# A helical minibinder on a flatworm PWI domain

The surface this binder covers is formed by helices and the loops beside them, with nonpolar side chains lying among acidic ones. It belongs to a PWI domain-containing protein from Platyhelminthes, of which the sequence shown may be a single domain. Every structure here is computed, and every effect on binding comes from calculation rather than experiment.

Target sequence: MEQRAAKPTLSWLPPSATSSQKPLPPPPEEPHVSRLSTAEKKAVIKRIIEQIPTAKEDLFAYPIDWAIVDSEFVNTRIRPWVDKKIVAYIGESEATLSNFICEQVLEHNPPTKILTEIAMVLDEEAEVFVVKMWRLLIYVIAEKKLGLSV

Starting binder, 84 residues: SRRVRRYRREIRRYQRELSSAQARRLFRRLEARRRAFRRAAASGSGSGSGSGSISVFSSEDRRFLFIYYRILRLKRKVRKELAQ

Each mutant is made from the best design so far, the incumbent, and compared with it. Edits always name binder residues, and the residues they touch belong to the target.

## The third helix and its footing

The first mutant is Ile54→Thr + Phe66→Tyr + Leu72→Trp. Ile54, in the binder's loop, rests on Thr96 and Phe100. On the third helix, Phe66 lies against Phe100, Met120 and Val121, and Leu72 against Ile90. Predicted engagement of the target wanes sharply. No reliable pose emerges. Added hydroxyls and extra bulk may disturb these nonpolar contacts, but no single edit can be blamed.

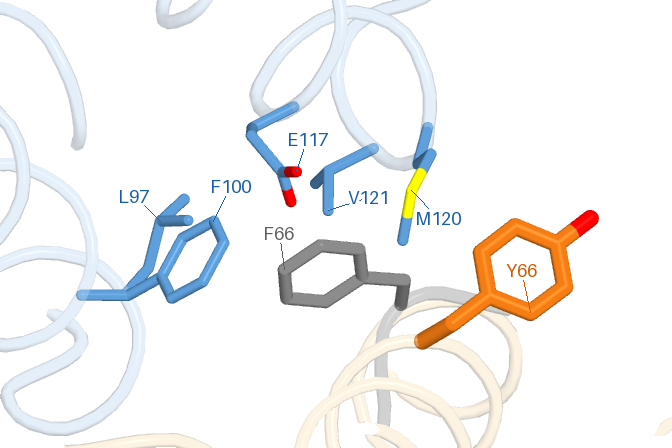
Phe66→Tyr near Phe100, Met120 and Val121, with the old side chain gray, the new one orange and target residues blue. Each close-up shows one of several predicted models, with close polar atoms joined by dashes; a bond that most other predictions lack is treated as absent in the text.

Tyr69→Asp + Leu72→Thr + Lys77→Ala alters three third-helix residues. Tyr69 covers Glu94, Leu97 and Val121, Leu72 meets Ile90, and Lys77 pairs with Glu124. Predicted affinity is far lower than the incumbent's. The model cannot place this mutant with confidence, perhaps because it gives up nonpolar surface and a positive charge while bringing an acid toward Glu94.

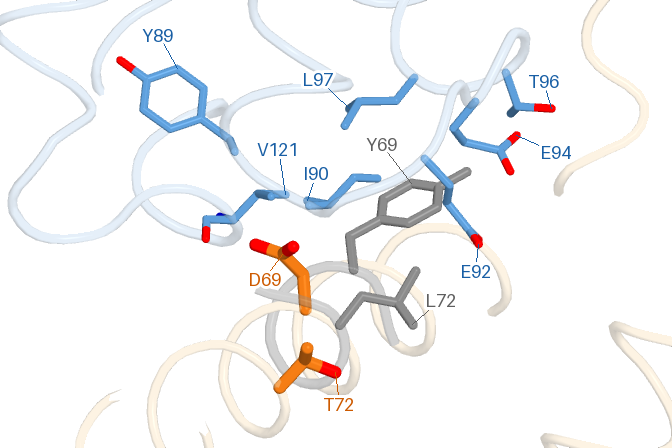
Tyr69→Asp + Leu72→Thr laid onto the earlier pose, near Ile90, Glu94, Leu97 and Val121.

Arg76→Trp replaces a third-helix arginine that hydrogen-bonds to the backbone of Ala88 and leans on Ala88, Ile90 and Gly91. The edit is predicted to enhance affinity, and the mutant becomes the incumbent. Tryptophan keeps the hydrogen bond and the packing on Ile90 and Gly91. Since the arginine had no salt bridge to lose, a largely nonpolar ring probably suits the site better.

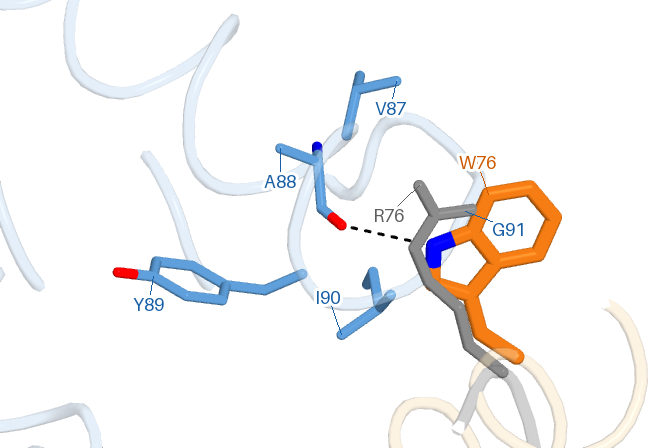
Arg76→Trp beside Ala88, Ile90 and Gly91.

Leu72→Asn + Lys77→Arg changes the leucine on Ile90 and the lysine paired with Glu124. The calculation places it below the incumbent. Arg77 bridges to both Glu124 and Glu125, but Asn72 only grazes Ile90 and Glu92. The extra ion pair apparently cannot repay the lost packing.

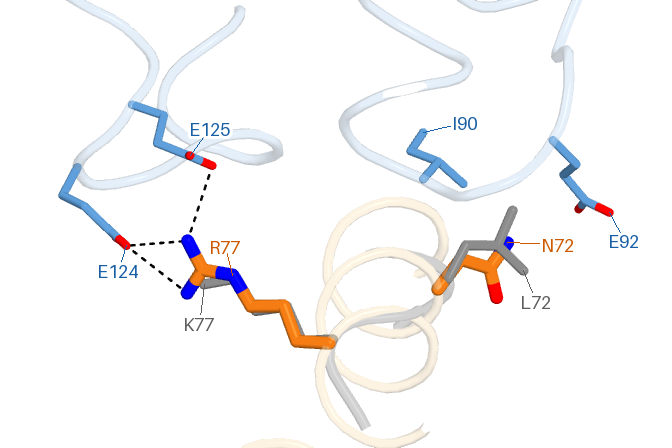
Leu72→Asn + Lys77→Arg with Ile90, Glu92, Glu124 and Glu125.

## The binder's loop and the region around Asp123

In Phe37→Met + Gly52→Ala + Arg70→Gly, the second-helix Phe37 rests on Ala95 and the loop's Gly52 brushes Asn99. Arg70, on the third helix, bonds to the backbone of Ala119 and Met120, lies against Met120 and pairs with Asp123. Modelled engagement fades. Met37 keeps the Ala95 contact and Ala52 remains marginal, while Gly70 merely skims Val121, so the missing arginine is the likeliest cause.

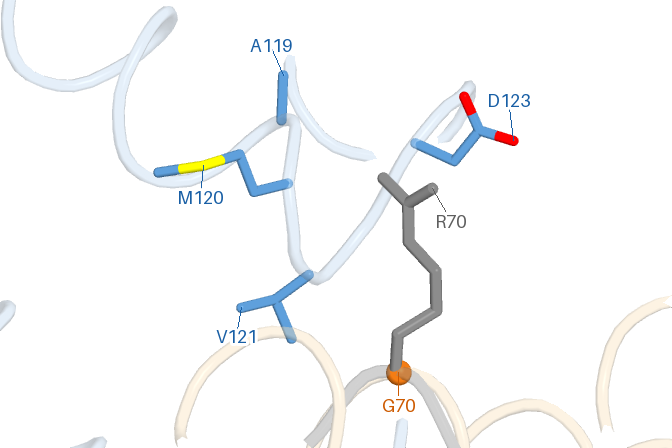
Arg70→Gly opposite Ala119, Met120, Val121 and Asp123.

Ser49→Arg + Ser55→Gly + Phe57→Gln lies wholly in the loop. Ser49 has no lasting contact, Ser55 grazes Glu103 and Phe57 grazes Thr96. Predicted engagement persists about unchanged, and the incumbent stays. None of the new residues holds on to the target, and the binder's Arg62 takes over from Ile54 on Phe100. These three positions seem to contribute little.

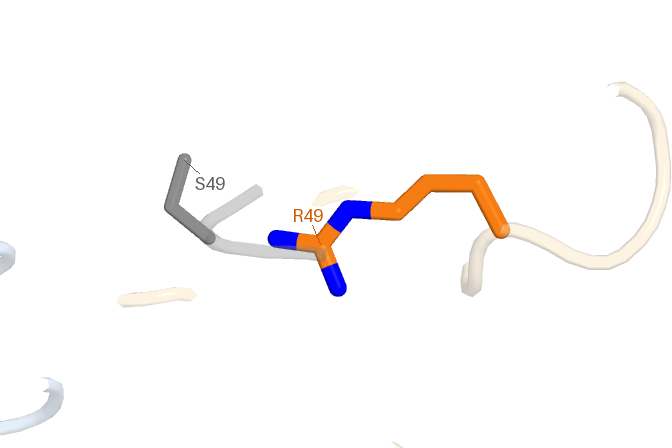
Ser49→Arg, with the old binder laid onto the new pose and no target residue near enough to draw.

Phe37→Tyr + Arg73→Gln + Lys77→Leu alters the contact with Ala95 and two basic residues of the third helix. Arg73 packs against Leu122, bonds to its backbone and pairs with Asp123, Glu124 and Glu125; Lys77 pairs with Glu124. Computed affinity is much lower. The binder adopts another pose, with Tyr37 on Glu103 and Glu107, Gln73 on Val121 and Leu77 disengaged. Losing both charges without compensating packing may release the helix.

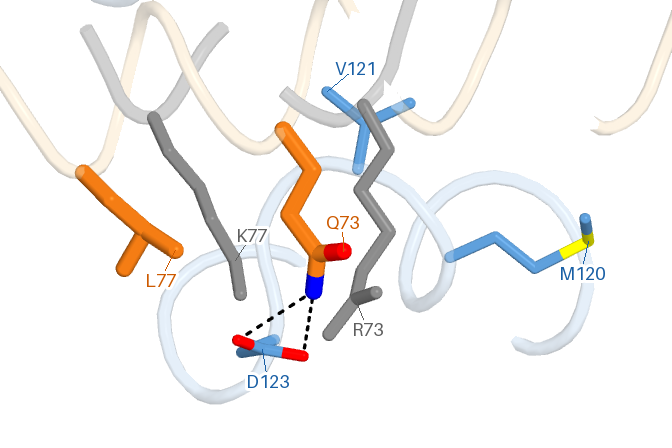
Arg73→Gln + Lys77→Leu near Met120, Val121 and Asp123, with the old binder laid onto the new pose.

Gly50→Thr + Tyr69→His + Arg70→His involves a free loop glycine, the tyrosine that covers Leu97 and Val121 and now bonds to Glu94, and the arginine on Asp123. The set is predicted to be strongly affinity-reducing. No dependable pose results. Histidine is smaller than either residue it replaces and mostly uncharged, so it may reproduce neither role.

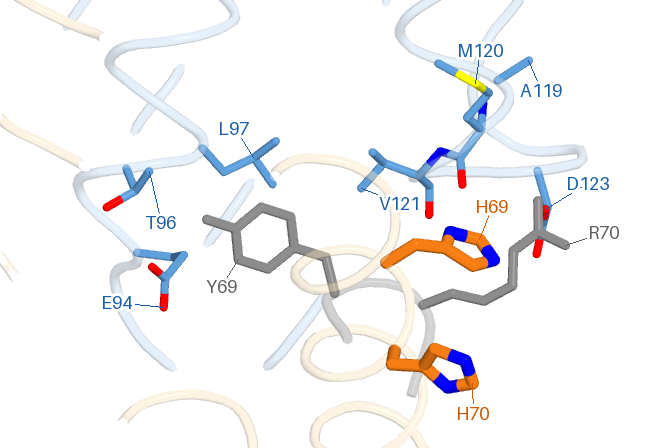
Tyr69→His + Arg70→His among Glu94, Leu97, Met120, Val121 and Asp123.

Gly52→Leu + Arg70→Thr replaces the glycine near Asn99 and the arginine spanning Ala119, Met120 and Asp123. Scoring puts its predicted binding far below the incumbent's, with no trustworthy pose. Threonine lacks arginine's reach and charge, although leucine in the loop may also interfere.

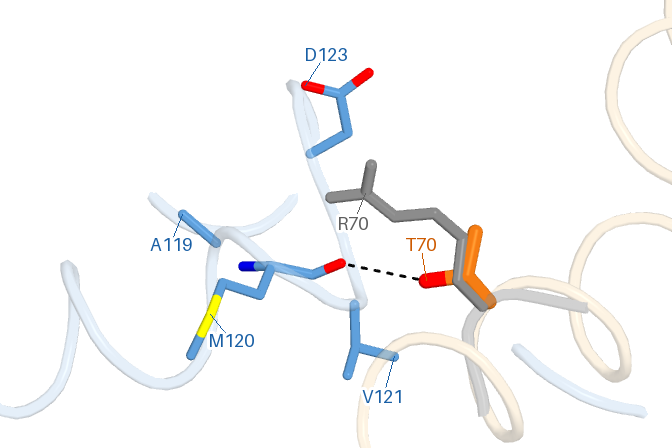
Arg70→Thr facing Ala119, Met120, Val121 and Asp123.

Gly50→Ser + Phe66→Ile + Arg70→Trp changes the free glycine, the ring on Phe100, Met120 and Val121, and the partner of Asp123. Engagement is expected to fade greatly. Ser50 stays free and Ile66 reaches only Met120. Trp70 bonds to the Met120 backbone and touches Asp123 but forms no salt bridge. New binder contacts, Ser55 with Glu103 and Arg73 with Ile90, apparently do not compensate.

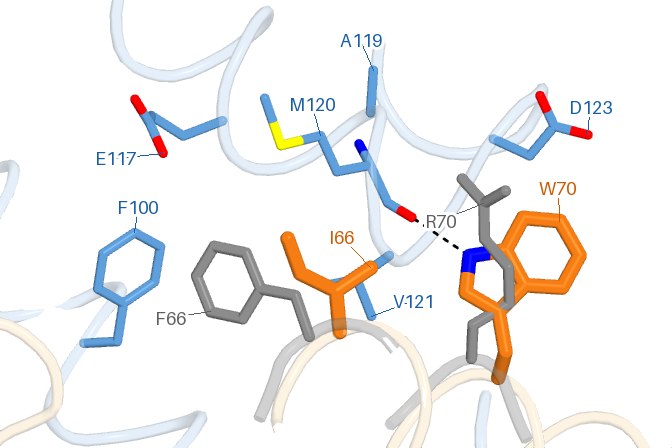
Phe66→Ile + Arg70→Trp with Phe100, Met120, Val121 and Asp123.

Phe57→Ser + Arg73→Glu edits a residue that skims Thr96 and the arginine held by Leu122 and the acids from Asp123 to Glu125. Predicted engagement drops steeply, and the placement becomes uncertain. Because position 57 tolerated an earlier change, repulsion between Glu73 and those acids is the more plausible explanation.

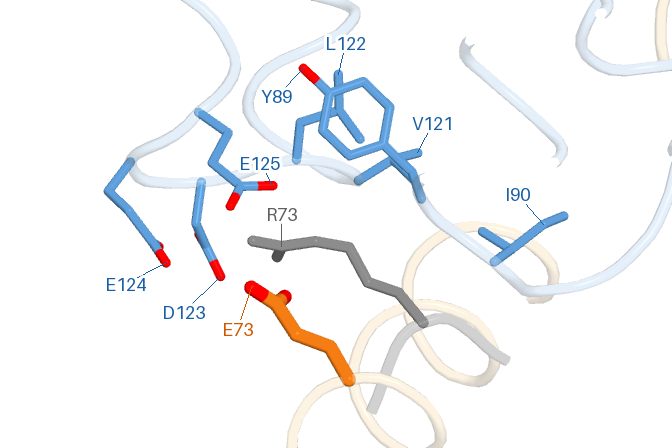
Arg73→Glu laid onto the earlier pose, beside Leu122, Asp123, Glu124 and Glu125.

Phe66→Val + Arg70→Trp again replaces the ring over Phe100, Met120 and Val121 and the arginine on Asp123. Modelled affinity is far lower than the incumbent's. The pose shifts, Val66 scarcely reaches Met120 and Val121, and Trp70 keeps only a bond to the Met120 backbone. Valine probably underfills the patch, though its effect cannot be separated from the lost salt bridge.

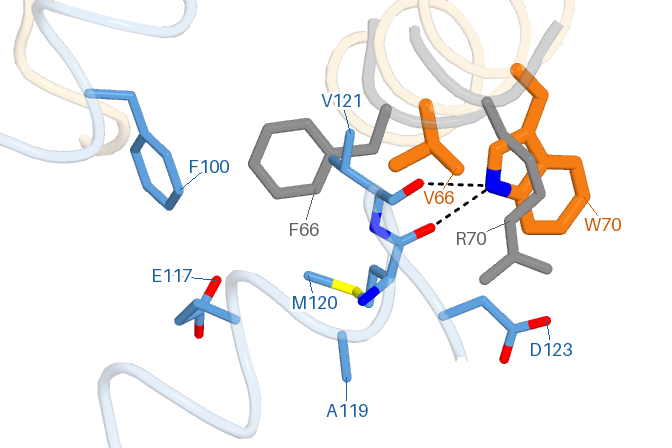
Phe66→Val + Arg70→Trp near Phe100, Met120, Val121 and Asp123.

Leu30→Met + Arg70→Glu alters a second-helix leucine that brushes Thr96 and the arginine paired with Asp123. The prediction marks it as strongly affinity-reducing. No credible pose is found. Glutamate would face a like charge and cannot donate hydrogen bonds to backbone carbonyls.

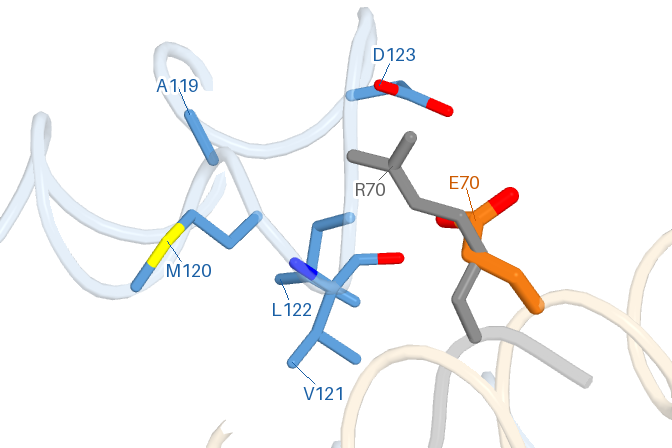
Arg70→Glu laid onto the earlier pose, near Ala119, Met120 and Asp123.

## The edge between Ile90 and Leu122

Leu72→Met + Arg73→Ile + Trp76→Met changes the leucine on Ile90, the arginine on Leu122 and its acidic neighbours, and the tryptophan touching Ala88, Ile90 and Gly91. The calculation places it level with the incumbent, which is retained. Met72 meets Ile90 and Glu92, Met76 meets Tyr89 and Ile90, and Ile73 nestles among Tyr89, Ile90, Val121 and Leu122. The binder's Lys77 gains Glu125, and its Lys80 bonds to the Ala88 backbone. Together these gains seem to offset the salt bridges lost at position 73.

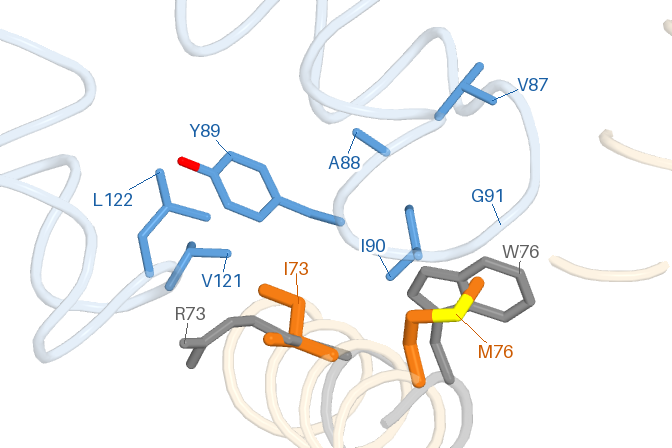
Arg73→Ile + Trp76→Met against Tyr89, Ile90, Val121 and Leu122.

Arg73→Tyr + Trp76→Val revisits the arginine at Leu122 and the tryptophan at Ile90. Predicted engagement intensifies, and both edits enter the incumbent. Tyr73 packs against Tyr89, Leu122 and Glu125 while hydrogen-bonding to Glu125 and the Leu122 backbone. Val76 sits on Tyr89 and Ile90, and the binder's Lys77 picks up Glu125. Tyrosine plausibly combines isoleucine's packing with some of arginine's polar bonding, and valine may leave it room, but neither edit is tested alone.

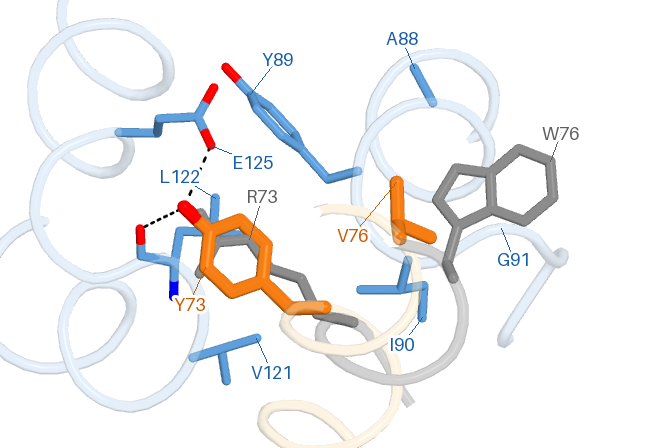
Arg73→Tyr + Trp76→Val with Tyr89, Ile90, Leu122 and Glu125.

## The stretch around Glu94 and its neighbours

In Leu30→Phe + Arg38→Gln + Tyr69→Trp, the two second-helix residues have no stable contact at this stage. Tyr69 bonds to Glu94 and covers Glu94, Leu97 and Val121. Computed engagement strengthens, and all three edits are carried forward. Trp69 extends the packing to Thr96 and Phe100 and hydrogen-bonds to Thr96. Gln38 bonds to the Ser93 side chain and the backbone of Ser93 and Ala95, and leans on Glu94. Phe30 stays free, while the binder's Phe37 settles on Ala95, Thr96 and Asn99 and its Arg70 loses the Ala119 bond. The broader ring and the new hydrogen bonds may share the credit.

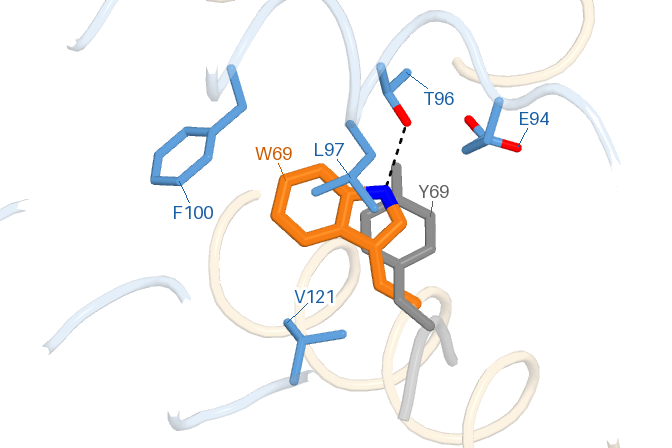
Tyr69→Trp over Glu94, Thr96, Leu97, Phe100 and Val121.

Arg34→His replaces a second-helix arginine that now pairs with Glu94. Predicted affinity is far lower than the incumbent's. The pose shifts: His34 bonds to Asn99 and Glu103, and the binder's Phe37 leaves Ala95, Thr96 and Asn99 for Glu103. The salt bridge probably keeps this helix in register.

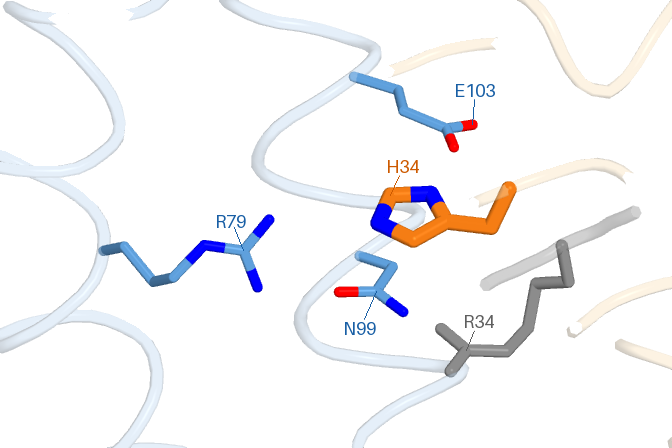
Arg34→His near the target's Arg79, Asn99 and Glu103, with the old binder laid onto the new pose.

Arg70→Gln replaces the arginine that now lies on Val121, bonds to its backbone and pairs with Asp123. The edit is computed to be strongly affinity-reducing. Gln70 makes no lasting contact and the binder docks differently. This lone edit suggests that hydrogen-bonding ability is insufficient without arginine's length and charge.

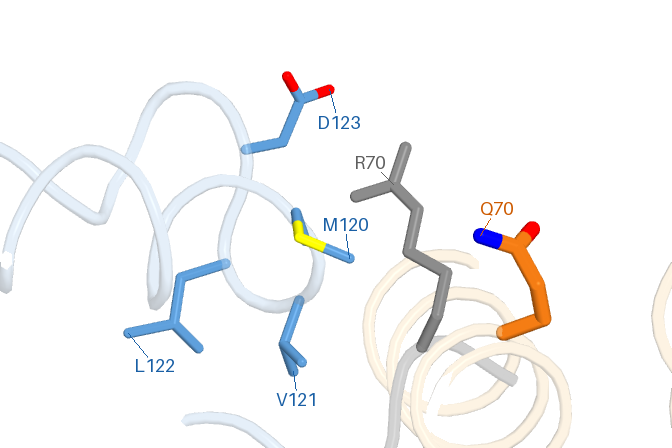
Arg70→Gln beside Met120, Val121, Leu122 and Asp123.

Gln38→Arg restores the original residue in place of the glutamine bonded to Ser93 and Ala95. Its predicted binding falls below the incumbent's. Arg38 forms salt bridges with Glu92 and Glu94, but the glutamine's bonds disappear and the binder's Trp69 loses its packing on Glu94. A well-fitted neutral amide seems worth more here than added ion pairs.

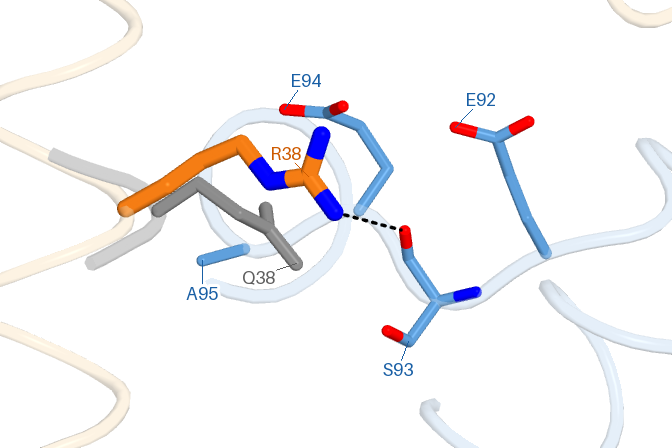
Gln38→Arg with Glu92, Ser93, Glu94 and Ala95.

## The whole interface

The best design carries Leu30→Phe + Arg38→Gln + Tyr69→Trp + Arg73→Tyr + Arg76→Val. It is predicted to bind far better than the starting binder, with a confidently modelled interface.

Final binder: SRRVRRYRREIRRYQRELSSAQARRLFRRFEARRRAFQRAAASGSGSGSGSGSISVFSSEDRRFLFIYWRILYLKVKVRKELAQ

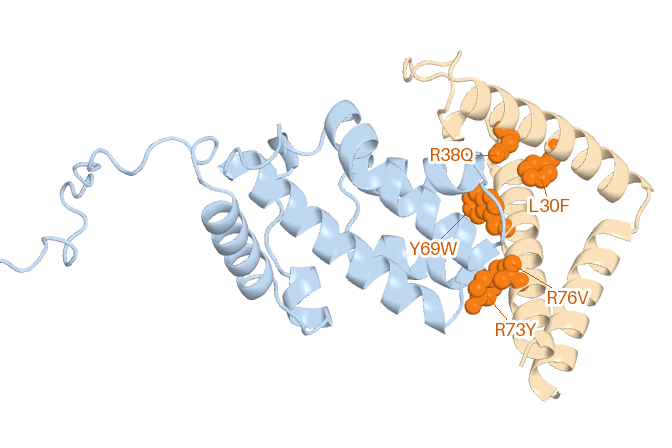
The final complex, with the target pale blue, the binder pale orange and side chains that differ from the start as orange spheres.

The predictions favor a binder that lays large aromatic rings, Phe66 and Trp69, over the target's Leu97, Phe100, Met120 and Val121. They also favor nonpolar side chains at binder positions 72 and 76 against Ile90, and a tyrosine at 73 that both packs and hydrogen-bonds near Leu122 and Glu125. Most of these preferences rest on combined edits.

Single edits support three polar anchors on the binder: Arg70 for the target's Asp123, Arg34 for Glu94, and Gln38 for Ser93 and Ala95. Binder loop positions 49, 55 and 57 appear permissive. The predictions argue against replacing either anchoring arginine, shrinking the rings at 66 and 69, putting a small polar residue at 72, or placing acids opposite the target's acids. Nor does added positive charge reliably help on this acidic surface, where packing or well-placed hydrogen bonds can serve better.